Researcher: This site mixes greasy helix and strand surfaces with charged side chains, so a binder has to cover the hydrocarbon while accommodating the charges. The target is a DOT1 domain-containing protein from Myxococcota, possibly just one domain of it, and the binder is a helical minibinder of 84 residues.

Target sequence: MQASDVFVDVGSGVGRAAALVHLLTGASAIGIEIQPALVHASRDLATRLNALRFSPVQGDAAVLTGSITMGSVFFLYCPFSGERLEKVLDGLESIARTRPIRVCCVDLPLPPRPWLTCAEPPSGNLTVYRSTLLDTGC

Starting binder: QFRRILEAVAKVVRILNEIDEEGEDPEEQLDEELDDYVELVEELQEASKKGPLTLDEQIEILIRAVGQMKKKKKKRRRRRKKRR

Modeller: Every structure and outcome here is computed, and none reflects a measured affinity. Each round is compared with the parent sequence, meaning the best design so far.

Researcher: What does F2L+L34V do, in the binder's first and second helices?

Modeller: The pair is predicted to be tolerated, without gain. Leucine keeps target M1, R102 and C104 but loses the ring's reach to V73 and V128. Valine still meets target A41 and L45 and adds R48. The parent sequence stays.

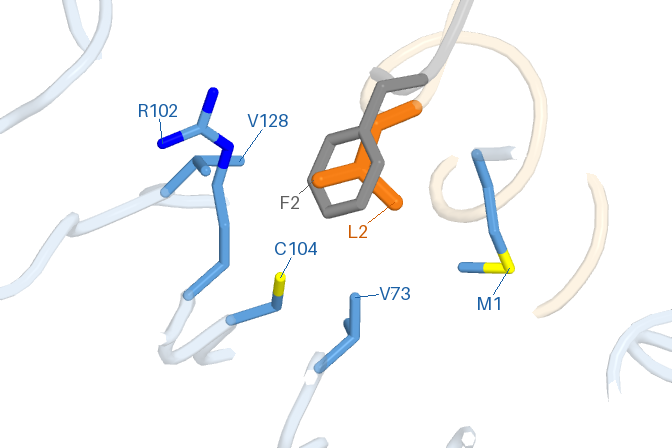
F2L beside target M1, V73, R102, C104 and V128, with the old side chain gray, the new one orange and target residues blue. These views use one predicted model apiece and draw its polar contacts as dashes; a bond that most other predictions lack is treated as absent in the text.

Researcher: And the charge reversal E7K in the first helix?

Modeller: It ranks level and is not kept. Lysine preserves the hydrogen bond to target S123, which either charge can form, while binder R14 loses its salt bridge to target D107.

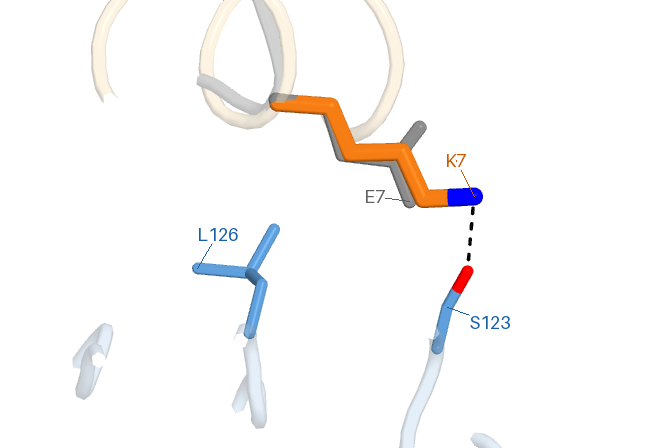
E7K with target S123 and L126.

Researcher: What about R3Q, in the same helix?

Modeller: Predicted binding is essentially unchanged, so arginine stays. Neutral glutamine touches target E120 but cannot form the salt bridge, which suggests that this charge pair is dispensable.

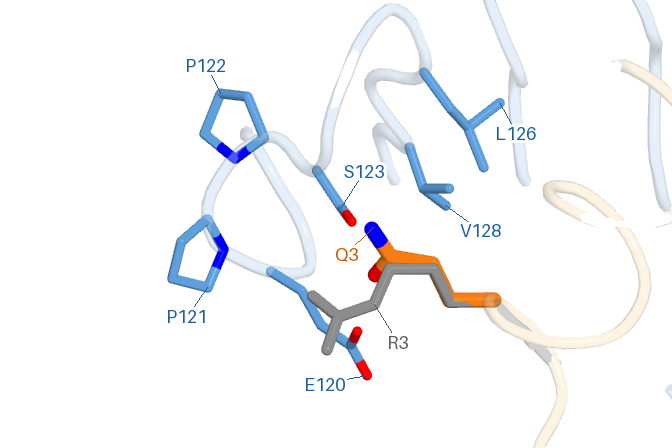
R3Q near target E120, S123 and L126.

Researcher: How does V38I fare in the second helix?

Modeller: It is predicted to boost binding and enters the parent sequence. Valine rests against target R48, whereas isoleucine also reaches L45. The extra carbon probably covers more of this hydrophobic helix face.

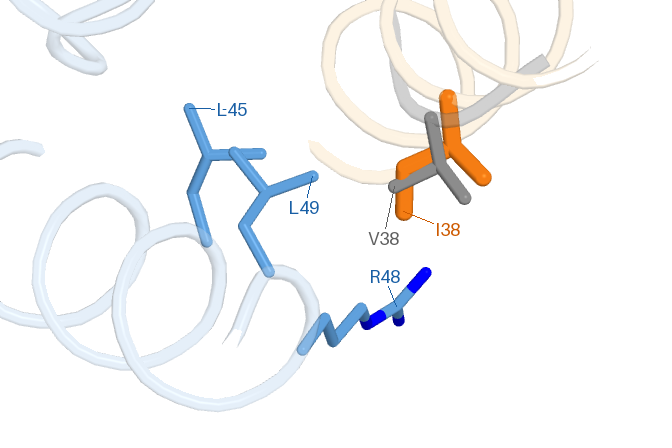
V38I with target L45, R48 and L49.

Researcher: What comes of A10V+Y37F, in the first and second helices?

Modeller: The pair outperforms the parent sequence in silico, and both are kept. Alanine only grazes target Y77 and V106, while valine settles against F75 and V106. Phenylalanine gives up tyrosine's hydrogen bond to the target L20 backbone and its contact with L49, but retains R16, A19, L20 and L45. Both substitutions suit nonpolar surroundings, though neither can be credited alone.

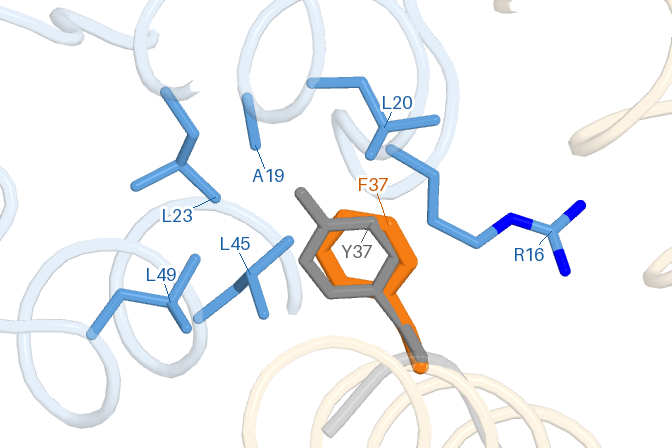
Y37F among target R16, A19, L20, L23, L45 and L49.

Researcher: What about V10T+L30F+E33M+Q58K, across all three helices?

Modeller: The set makes no appreciable difference in silico and is dropped. Threonine loses target F75, phenylalanine adds V14 and A41, and methionine firms up faint contacts with V14 and R16. Lysine lies against target L24, as glutamine does. Gains and losses may cancel.

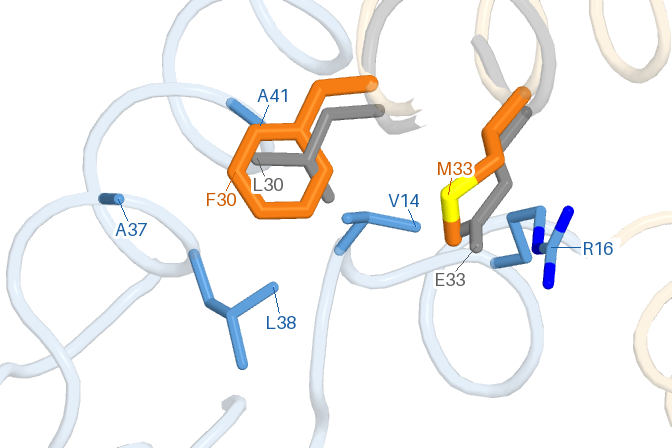
L30F and E33M near target V14, R16, A37, L38 and A41.

Researcher: And E7K+Q58K together?

Modeller: They are predicted to be tolerated, but neither is adopted. Binder K7 hydrogen-bonds to target S123, which glutamate now scarcely reaches, and K58 keeps the contact with target L24. The added bond brings no evident benefit.

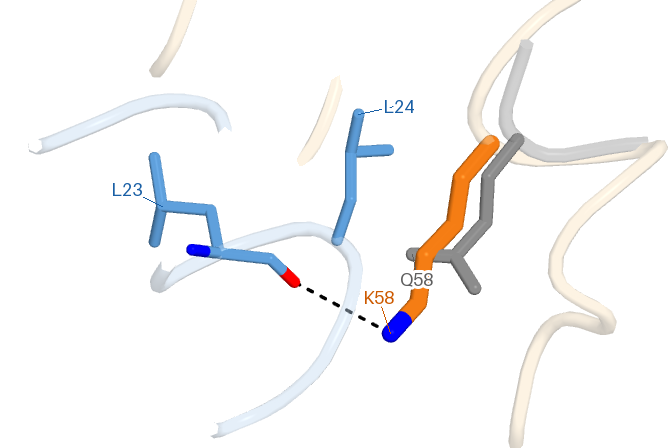
Q58K beside target L23 and L24.

Researcher: What does L6M do in the first helix?

Modeller: The ranking holds steady, and leucine remains. Methionine keeps target M1 and F7 and trades C104 for F75, so either hydrophobic side chain seems to serve.

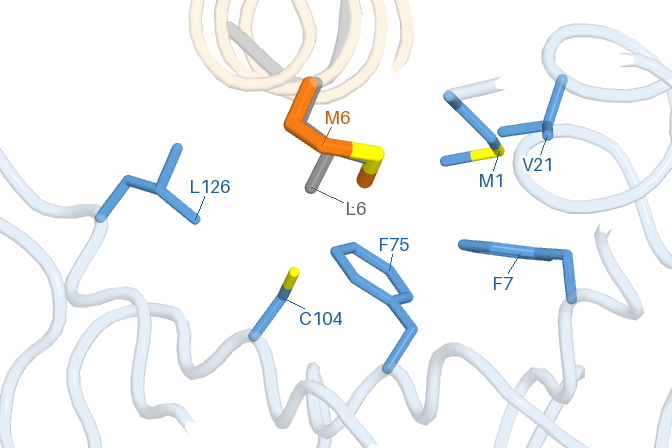
L6M near target M1, F7, F75 and C104.

Researcher: How about Q1N+L34V+V41A+Q58K?

Modeller: This combination is predicted to be advantageous and becomes the parent sequence. Binder V34 adds target R48 while retaining A41 and L45. The binder's new A41 largely withdraws from target L23 and L49, and binder F37 picks up L23. In the third helix, K58 now hydrogen-bonds to the target backbone at L23 and L24, where a helix end plausibly welcomes a positive charge. Position 1 has no lasting contact either way. L34V and Q58K have both appeared in neutral rounds, so the gain cannot be assigned to one substitution.

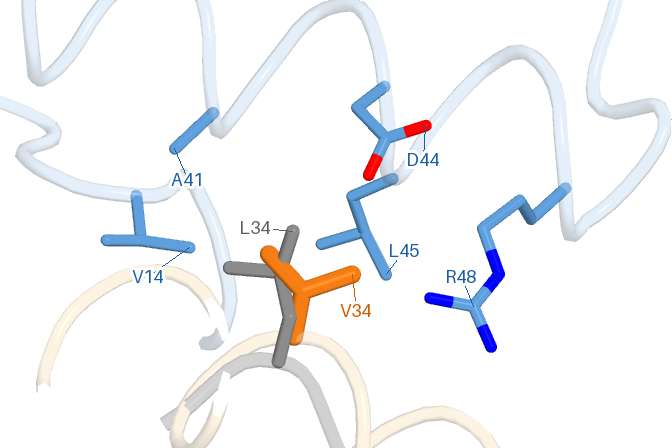
L34V with target A41, L45 and R48.

Researcher: What does E7K do in this background?

Modeller: It ranks alongside the parent sequence and is left out. Lysine again supplies a hydrogen bond to target S123, and that loop contact again seems to matter little.

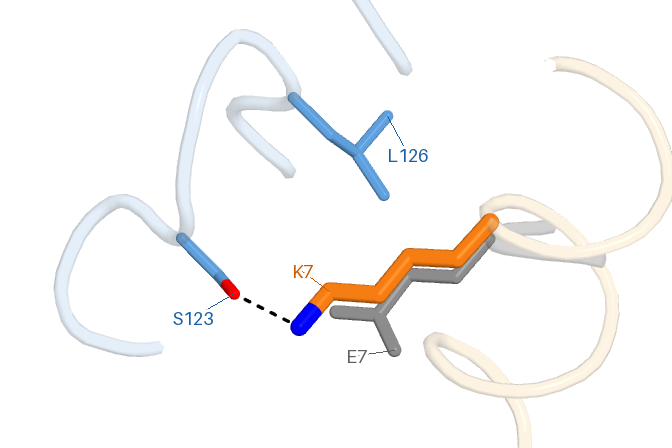
E7K beside target S123 and L126.

Researcher: And V34A, in the second helix?

Modeller: It is predicted to diminish binding, so valine stays. Alanine retains target R48 but loses A41 and L45, which both leucine and valine reach. A lone methyl group is probably too short to cover that patch.

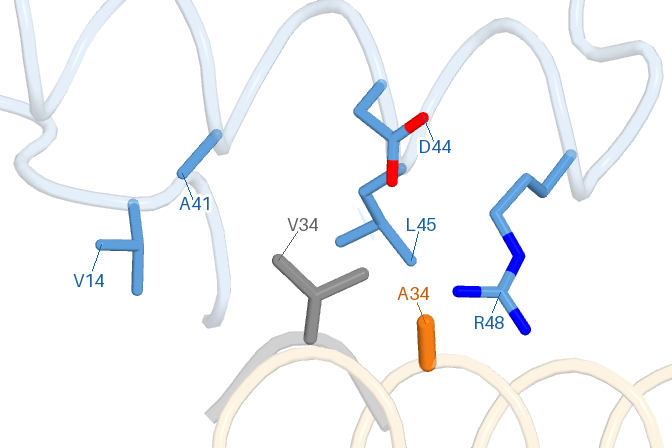
V34A near target A41, L45 and R48.

Researcher: What about L16F, in the first helix?

Modeller: No real shift in binding is predicted, and it is not kept. The ring lies against target R16 just as leucine does, finding no new partner.

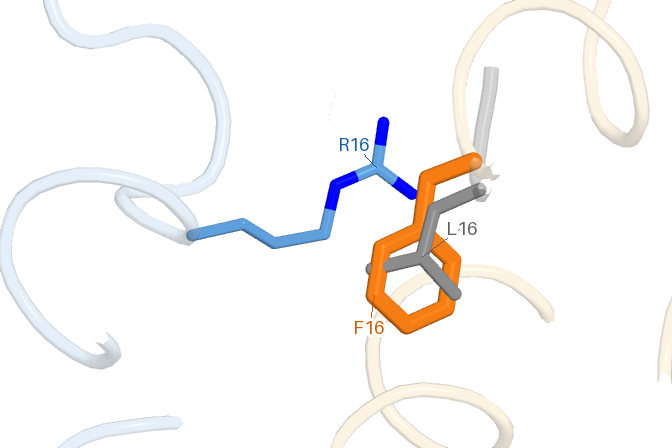
L16F with target R16.

Researcher: How does I5T fare, earlier in that helix?

Modeller: It is predicted to be tolerated, though isoleucine is retained. Threonine keeps target T25 and exchanges M1 for L24, so this position apparently accepts a smaller, more polar group.

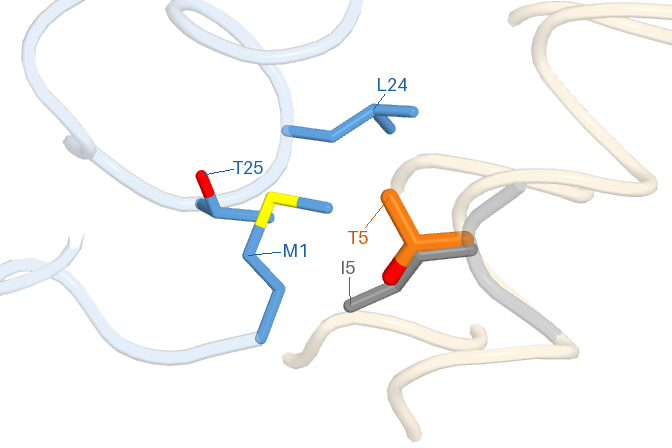
I5T with target M1, L24 and T25.

Researcher: What happens with F2V+R14L+L30W+I38T, in the first two helices?

Modeller: The set underperforms in silico and is discarded. Valine loses target V73, C104 and V128. Leucine cannot make arginine's salt bridge to target D107 or its hydrogen bond to Y77. Threonine loses target L45 and only brushes R48 and L49. Tryptophan trades target A37 and L38 for V14, L45 and a hydrogen bond to D44. The losses probably outweigh those gains, but no single culprit is isolated.

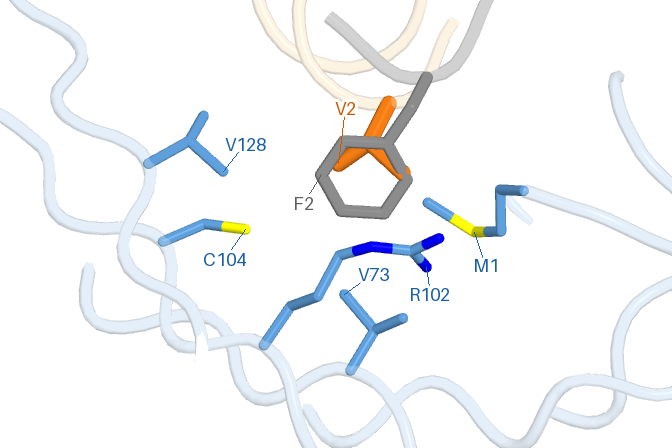
F2V near target M1, V73, R102, C104 and V128.

Researcher: And R76D, in the third helix?

Modeller: It ranks neither higher nor lower, so the parent sequence stands. Neither side chain makes a persistent target contact, which likely explains the indifference to charge.

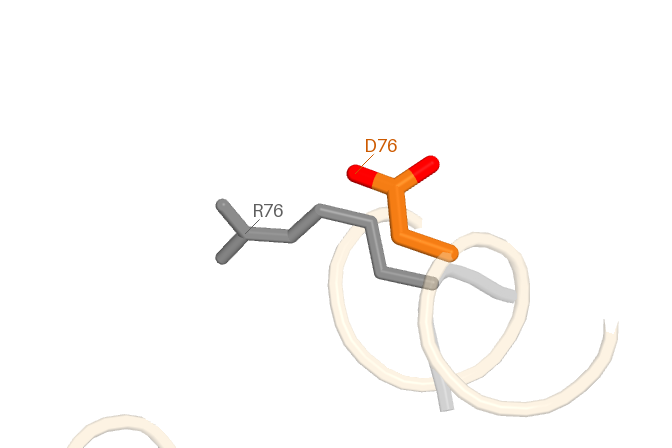
R76D, with no target residue near enough to be drawn.

Researcher: What does E33M do by itself?

Modeller: Its predicted effect is negligible, and glutamate stays. Methionine keeps target V14 and adds R16, but the extra contact does not register as a gain.

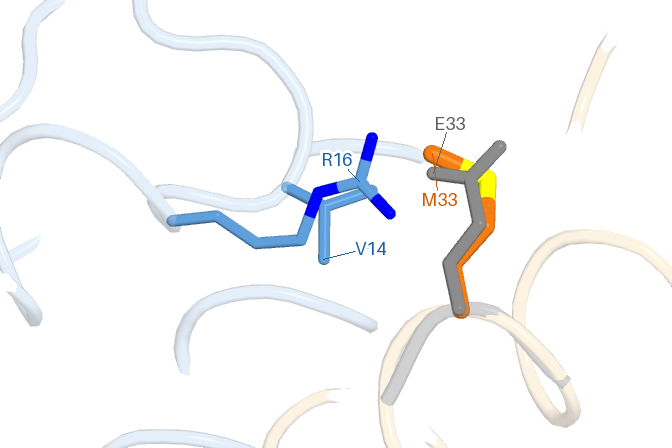
E33M with target V14 and R16.

Researcher: What about L16F+Q29K, in the first and second helices?

Modeller: The pair performs on a par with the parent sequence in silico and is set aside. Phenylalanine again meets only target R16, and neither residue at position 29 engages the target steadily. Binder K58 loses its backbone hydrogen bonds without evident cost, which cautions against treating them as essential.

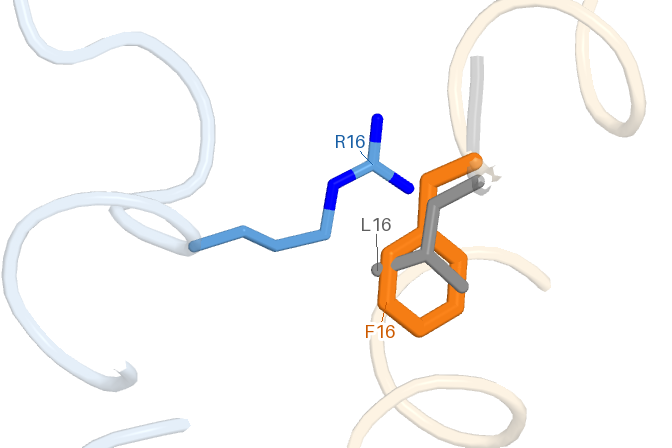
L16F beside target R16.

Researcher: Which design comes out best overall?

Modeller: The one carrying Q1N+A10V+L34V+Y37F+V38I+V41A+Q58K. It ranks far higher than the starting binder, and its interface is predicted with confidence.

Final binder: NFRRILEAVVKVVRILNEIDEEGEDPEEQLDEEVDDFIELAEELQEASKKGPLTLDEKIEILIRAVGQMKKKKKKRRRRRKKRR

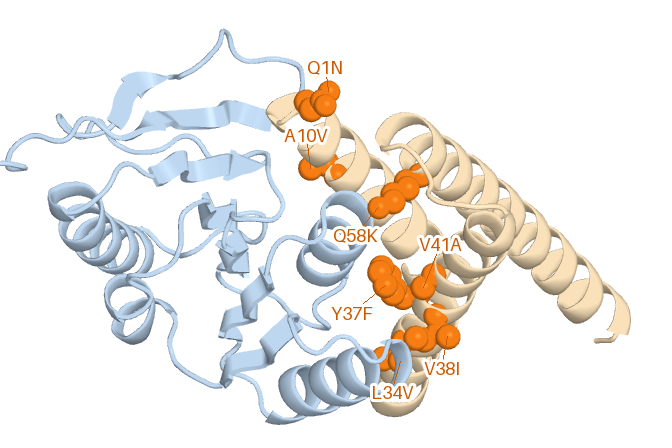
The final complex, with the target pale blue, the binder pale orange and side chains that differ from the start as orange spheres.

Researcher: So what does this target want from a binder?

Modeller: The predictions favor well-fitted hydrophobic side chains on two surfaces. From the binder's first helix, F2, L6 and V10 cover the target strands around V73, F75, C104 and V106, while V9, V12 and V13 meet target A17 and L20. From the second, V34, F37 and I38 surround target L45, with the ring also reaching L20 and L23. The clearest single-substitution evidence favors isoleucine over valine at 38 and valine over alanine at 34. The third helix covers target L24 with L55, K58 and L62.

Polar partners complete the modelled interface: binder N17 and D20 pair with target R16, binder D35 with target R48, and binder R14 with target D107 and Y77. Of these binder residues only R14 is varied, and only within a group, so their individual worth is uncertain.

The predictions argue against trimming position 34 to alanine, and against a combination that strips contacts from 2, 14 and 38 together. They offer little reward for added bulk at 16, methionine at 33 or reversed charges at 7 and 76.